The starting design is a helical minibinder of 82 residues, set against an OmpH family outer membrane protein from Enterobacterales.

Target sequence: MKKLFFQIIISIFLLTSKNIFAEKIAIVNINEIFKSMPDREIIVKQLEDEFQSRATELENLERDLRIHIKKLHRDGSSMKKFERKNLESELIAKRNQFTEKANKFEEDTKRRQTEERDKILHRIQETIKSIANKEGYDILIDANAIAYAKNNLDITNYIQKKIK

Starting binder sequence: MDDEEEFEELIEEWKEELEEAKTLSEYIDLFKDLLEEEEKRGSNPEFIKGVDEIEDALFDAIDKLMRQNFKAGLFDDDDDDD

Backbone model:
């Protein structure tokens, strides 16, 4: 009887002592991982190449627009009314073309940058999820979401080594 | 209020907007405002001189932004101090 009572007490203690081990929390600096990603320079180069011809087109439109503006500014007061009005009409058309293409360029560059950033963040989150499952973390908190944590809770460097 | 005084106020306002602008969209919005005033005022010499300086600075800012946009935009917001 004493042996069975002792086994029940040990079993009860083991159940209550699991609360001591229940929460495993760590801190991850997501922004630091993101900035250190090795494919960052490759993605920048890919985006530059993707938009290079459109950037060159905009530069050419800008240069042509500047030429028309400078001609109007230099010669406009000495032109015949018909000639000046034709140049002004061409200028307006070129301005509209430039502004439309420049706006579209910015929309597309922002969208593509967001898409590529989201791919990197997804890889980081998949690695975090994998490490959390393997290492038994219950919660991983972004360093930017907290006011303070001790450095021994910070696993940023460990995660950086695991991201491929 | 005469046209010259209103024009000087517009030029000063546009200079401030140009100094504060950080994105291509902001520069383009400013350029649209310039376009509207140029359509109204035609070949007024004093307007042209003031606008010409602003347009040159505006296009220089656009060129710089287009060449460097991908590094800053991909990994950084302007307010993050990275």
């Amino acid at each position: 009887m004493k042996k069975l009572f002792f086994q029940i007490i040990i079993s009860i203690f083991l159940l209550t002592s699991k609360n001591i081990f229940a929460e495993k929390i760590a801190i991850v600096n997501i922004n630091e991982i993101f900035k250190s990603m090795p494919d960052r320079e490759i993605i920048v180069k890919q985006l530059e190449d993707e938009f290079q011809s459109r950037a060159t087109e905009l530069e050419n439109l800008e240069r042509d627009l500047r030429i028309h503006i400078k001609k109007l500014h230099r010669d406009g007061s000495s032109m015949k009314k018909f000639e000046r009005k034709n140049l002004e009409s061409e200028l307006i058309a070129k301005r509209n073309q430039f502004t439309e293409k420049a706006n579209k360029f910015e929309e597309d560059t922002k969208r593509r940058q967001t898409e590529e950033r989201d791919k990197i963040l997804h890889r980081i989150q998949e690695t975090i999820k994998s490490i959390a499952n393997k290492e038994g973390y219950d919660i991983l908190i972004d360093a930017n979401a907290i006011a303070y944590a001790k450095n021994n809770l910070d696993i940023t460097n460990y995660i950086q080594k695991k991201i491929k | 209020m005469d046209d010259e005084e209103e024009f000087e106020e517009l030029i000063e306002e546009w200079k401030e907007e140009l100094e504060e602008a950080k994105t291509l969209s902001e520069y383009i919005d400013l350029f649209k405002d310039l376009l509207e005033e140029e359509e109204k005022r035609g070949s007024n010499p004093e307007f042209i001189k003031g606008v010409d300086e602003i347009e040159d600075a505006l296009f220089d800012a656009i060129d710089k932004l287009m060449r460097q946009n991908f590094k800053a935009g991909l990994f950084d917001d302007d307010d993050d101090d990275d």

The structures here are generated by a model, and every effect on binding is a prediction drawn from them rather than a measurement.

The binder lies along the target's helices. From its second helix, L24, I28, F31 and L35 meet a stretch that includes target R95, T99, A102 and E106. From its third, D52, D56 and D60 form salt bridges with target K70 and R66, while F59, I62, M66 and F70 add nonpolar contacts. In the following loop, L74 and F75 reach the region around target V44. Each variant is built on the running best, initially this design, and compared with it.

## Variant 1: L35->I and F70->E

Together these substitutions are expected to hurt. Binder I35 keeps the leucine's contact with target R95. Binder F70 rested against target E48 and F51, whereas E70 only grazes E48 and A55. Placing a negative charge beside target E48 may be unfavorable, though neither substitution is tested alone. Both are dropped.

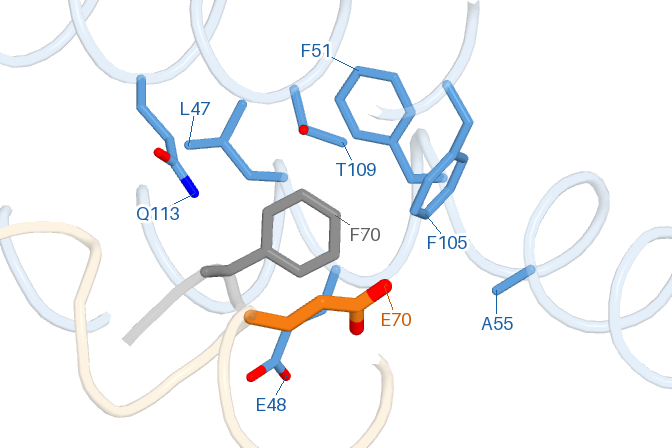
F70->E near target E48, F51 and A55, with the old side chain in gray, the new one in orange and target residues in blue. Only one of the repeated predictions is pictured each time, with dashes for its possible hydrogen bonds; some don't hold up in repeat predictions, and the text doesn't count them.

## Variant 2: F59->I

This substitution is expected to hurt badly. Binder F59 lies across target E62, R66 and I69, and with isoleucine the model finds no reliable placement for the binder. Isoleucine is also hydrophobic, so the site probably needs the reach and flat face of the ring. F59 stays.

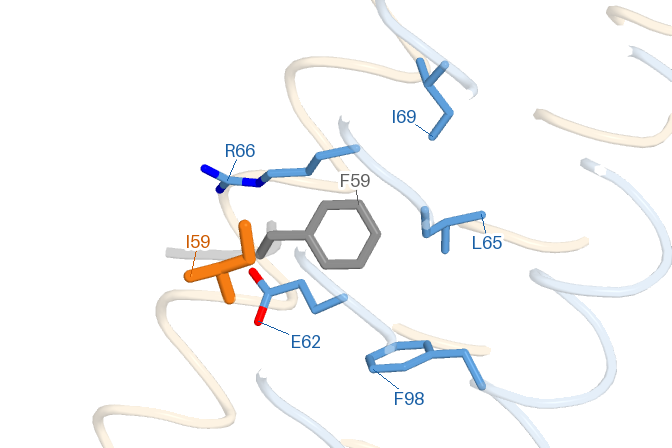
F59->I, overlaid on the earlier pose, among target E62, L65, R66 and I69.

## Variant 3: T23->K and F75->V

The pair is expected to hurt severely. Binder T23 only brushes target E106, but F75 nestles among target F34, R40, V44 and I120. The variant's pose is uncertain. A valine too small to span that largely nonpolar patch is the likelier cause, although K23 may contribute. Neither is kept.

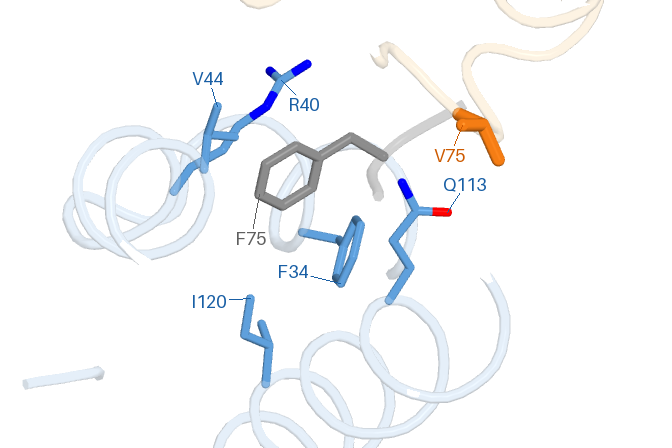
F75->V, overlaid on the earlier pose, with target F34, R40, V44 and I120.

## Variant 4: L34->F, D56->E and K71->E

These three are expected to hurt. Binder L34 had no consistent target contact, D56 bonded to target R66 and K70, and K71 lay at the fringe of V44 and E48. No dependable pose remains. A longer acid at 56 could misalign the salt bridge, or E71 could repel target E48, but the effects cannot be separated. All are discarded.

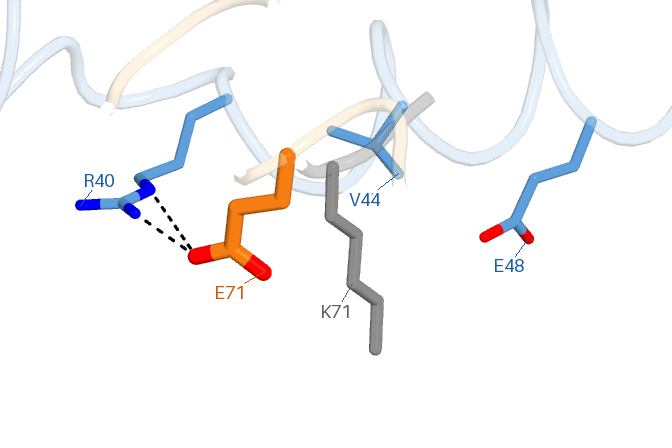
K71->E beside target R40, V44 and E48.

## Variant 5: F31->Y and M66->R

This combination is expected to hurt a great deal. Binder F31 sat against target L65 and R95, and M66 against target L58; now the binding arrangement is unresolved. Both substitutions bring polar groups to leucine contacts, where shedding water may cost more than it returns. The starting design remains the running best.

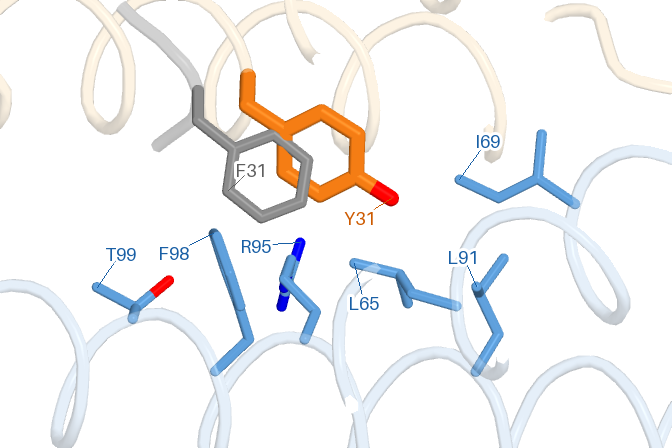
F31->Y near target L65, I69, R95 and F98.

## Variant 6: L24->N

On its own, L24->N is expected to hurt. Binder L24 leans on target E106 and shares a backbone hydrogen bond with it, while the asparagine variant cannot be placed with confidence. Even a charged residue like glutamate has a nonpolar stem, which leucine plausibly covers better. L24 is retained.

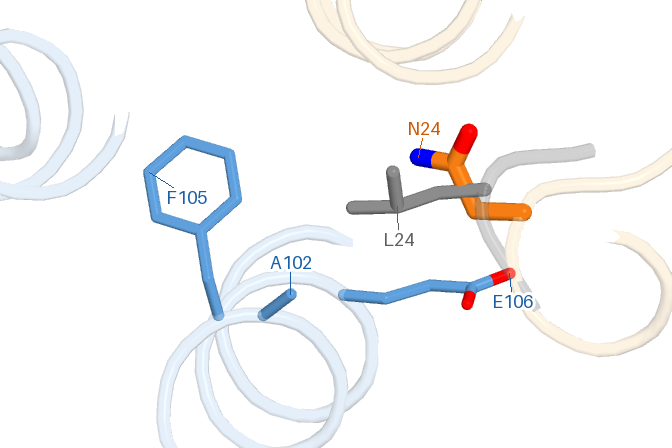
L24->N next to target A102, F105 and E106.

## Variant 7: N69->L and L74->Y

This pair is expected to help. Binder N69 offered just a backbone hydrogen bond to target Q113; L69 preserves it and adds contacts with F105, E106 and K110. Binder Y74 trades the leucine's contact with target V44 for K110, stays against Q113 and gains a backbone hydrogen bond there. Covering more of this helix may explain the gain, and both substitutions enter the running best.

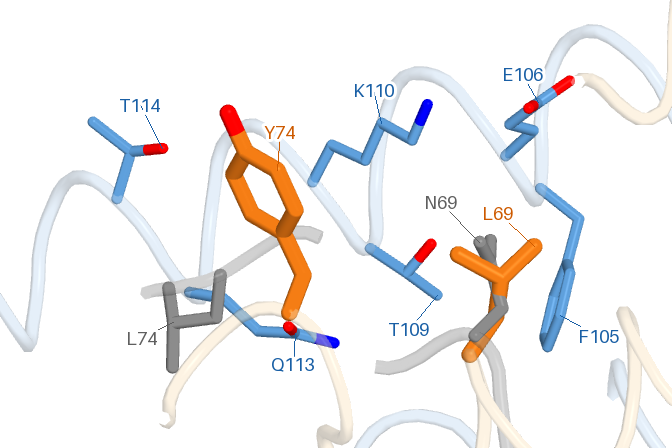
N69->L and L74->Y by target F105, E106, K110 and Q113, with the old binder overlaid on the new pose.

## Variant 8: D52->S, F59->D and M66->K

The three together are expected to hurt heavily. Binder D52 bonded to target K70 and H73, F59 covered E62, R66 and I69, and M66 touched L58. The model cannot settle on a pose. Removing a salt bridge while charging two nonpolar positions offers several possible causes, and none of the substitutions survives.

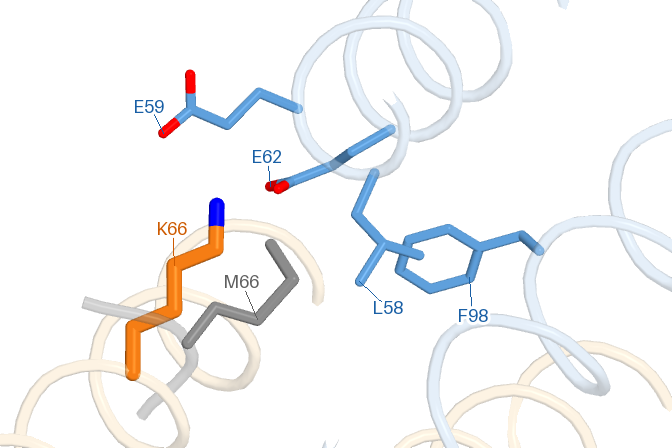
M66->K, overlaid on the earlier pose, near target L58, E59, E62 and F98.

## Variant 9: E38->K

This charge reversal is expected to hurt sharply. In the running best, binder E38 rests against target H73 and hydrogen bonds to it; with lysine, no trustworthy pose emerges. Glutamate can accept a hydrogen bond from histidine and lysine cannot, which may account for the loss. E38 stays.

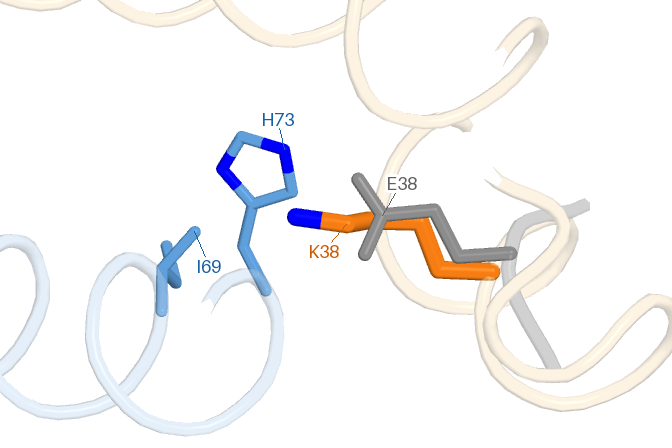
E38->K facing target I69 and H73.

## Variant 10: G42->I

G42->I is expected to hurt considerably. Binder G42, in the loop between the second and third helices, scarcely reached target R84. I42 gains a contact with target L72, while distant binder F75 loses its contact with target R40. These small shifts do not readily explain so large a setback. The running best is unchanged.

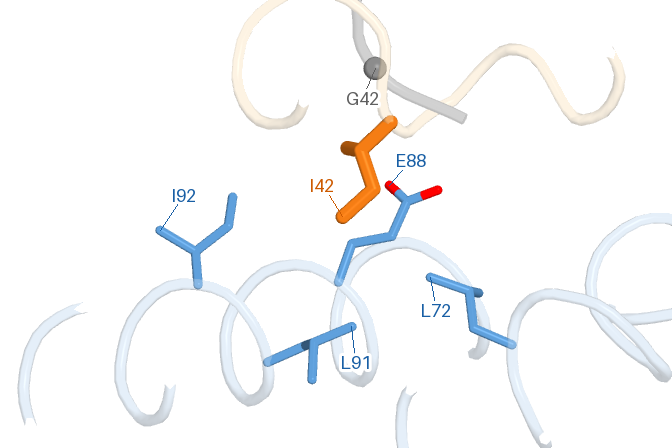
G42->I near target L72, E88 and L91, with the old binder overlaid on the new pose.

## Variant 11: G42->I and M66->I

In combination, these are expected to help. Binder I42 now meets target L72 and G76. Where M66 contacted only target L58, I66 reaches A55, L58 and F105. Elsewhere, binder K32 gains contact with target R95, and binder E39 approaches the like-charged target E88.

Only M66->I separates this variant from the previous one, so it makes the difference when I42 is present, perhaps by fitting the nonpolar patch more snugly. Its effect with G42 is untested. Both are carried forward.

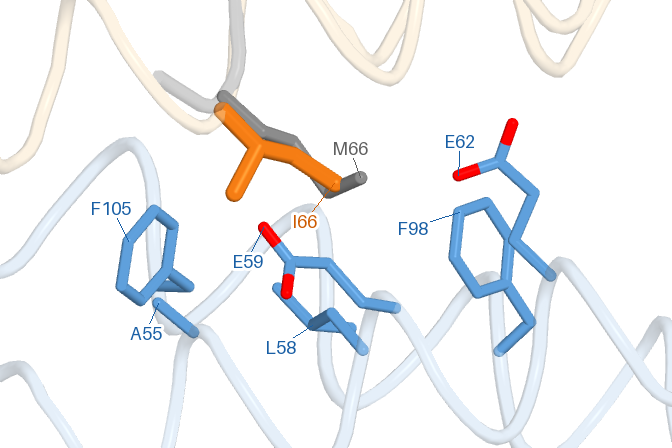
M66->I among target A55, L58, F98 and F105.

## Variant 12: S43->Q and I48->S

These two are expected to hurt markedly. Binder S43 skimmed target S77, and Q43 makes only glancing contacts with G76, S77 and R84. Binder I48 lay against target H73, which S48 hardly reaches. Binder E39 moves away from target E88, but lost cover over the histidine may outweigh that relief. Both are set aside.

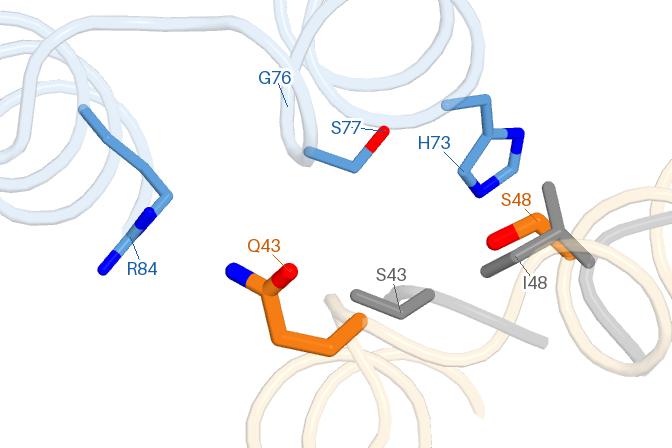
S43->Q and I48->S near target H73, G76, S77 and R84.

## Variant 13: I42->H, E55->G and D78->S

The set is expected to hurt. Binder H42 contacts target R84 instead of L72 and G76. G55 loses the glutamate's hydrogen bond to target H73, and S78 loses a faint contact with target R117. Glycine may also loosen the third helix, although no single cause is isolated. None is adopted.

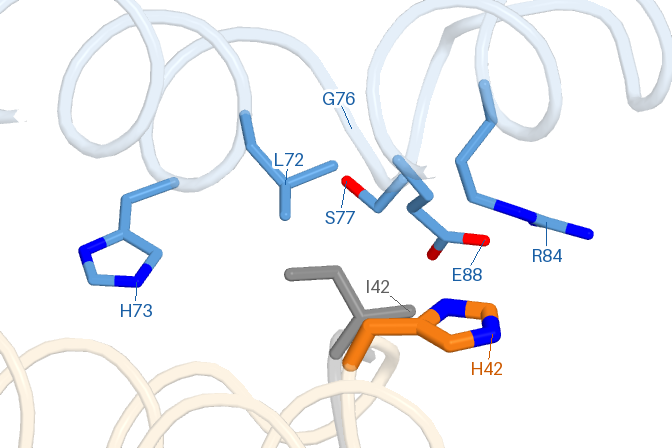
I42->H among target L72, G76 and R84.

## Variant 14: A72->G

Removing this one methyl group is expected to help. Binder A72 had no persistent target contact, and G72 just brushes target Q113. Nearby, binder Y74 regains a contact with target K110 that had lapsed. Glycine permits more backbone angles, which may let the loop settle against the target. G72 joins the running best.

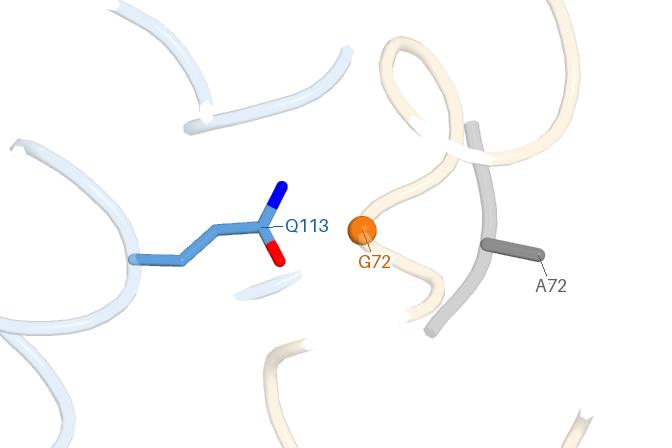
A72->G beside target Q113, with the old binder overlaid on the new pose.

## Variant 15: S25->T, D63->R and F70->A

Taken together, these are expected to help. Binder T25 turns the serine's slight contacts into a hydrogen bond with target N103 and a backbone one with E106. Binder D63 faced the like-charged target E62; R63 forms a salt bridge with it, though it sits near target R66. A70 keeps only light contacts in place of the ring's spread over target E48, F51, Q52, A55 and F105. Binder E55 again hydrogen bonds to target H73, while F59 loses contact with target I69.

The polar gains may outweigh the lost packing. Giving up the ring is tolerable here, which suggests that its loss may not be the whole story in variant 1. All three are kept.

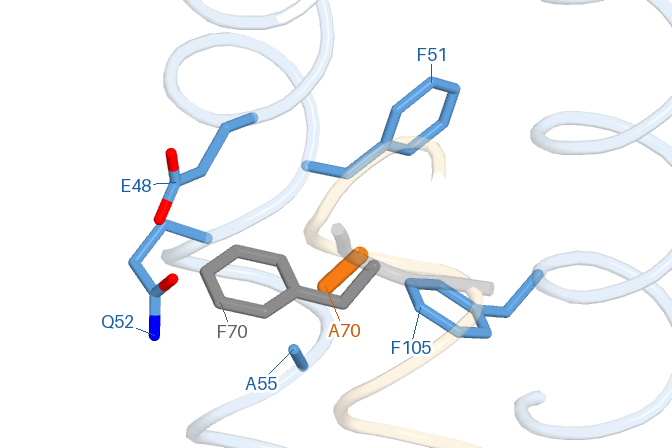
F70->A near target E48, F51, Q52, A55 and F105.

## The resulting design

Variant 15 is the best overall, carrying S25->T, G42->I, D63->R, M66->I, N69->L, F70->A, A72->G and L74->Y. Its interface is modelled with confidence, and it is predicted to bind far better than the start.

Final binder sequence: MDDEEEFEELIEEWKEELEEAKTLTEYIDLFKDLLEEEEKRISNPEFIKGVDEIEDALFDAIRKLIRQLAKGGYFDDDDDDD

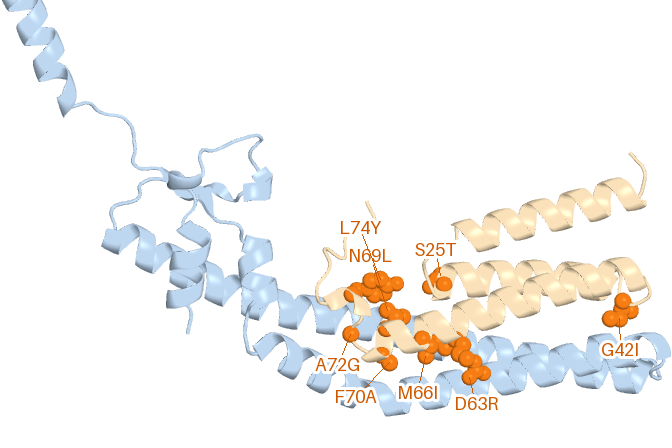
The whole final complex, with the target in pale blue, the binder in pale orange and side chains that differ from the start as orange spheres.

## What this target wants

The predictions favor a long nonpolar face on the binder: F59 across target E62, L65 and R66, F75 in the patch around F34, V44 and I120, and L24 against A102 and E106. They also favor I66 and L69 around target F105, and retain F31 by L65 and I48 on H73. I42 is favored only alongside I66. In the loop, G72 is preferred to alanine, and Y74 gains in company with L69.

Around that face, the favored design complements the target's polar groups. Binder E38, D52 and E55 hydrogen bond to H73, and D52, D56 and D60 pair with K70 and R66. Binder R63 and R67 meet target E62 and E59, and D76 meets R40.

The clearest things to avoid, each tested alone, are isoleucine at 59, asparagine at 24 and lysine at 38. On evidence from combined substitutions, the predictions also disfavor shrinking binder positions 48 or 75, charging 66, and placing acids at 70 or 71 beside target E48.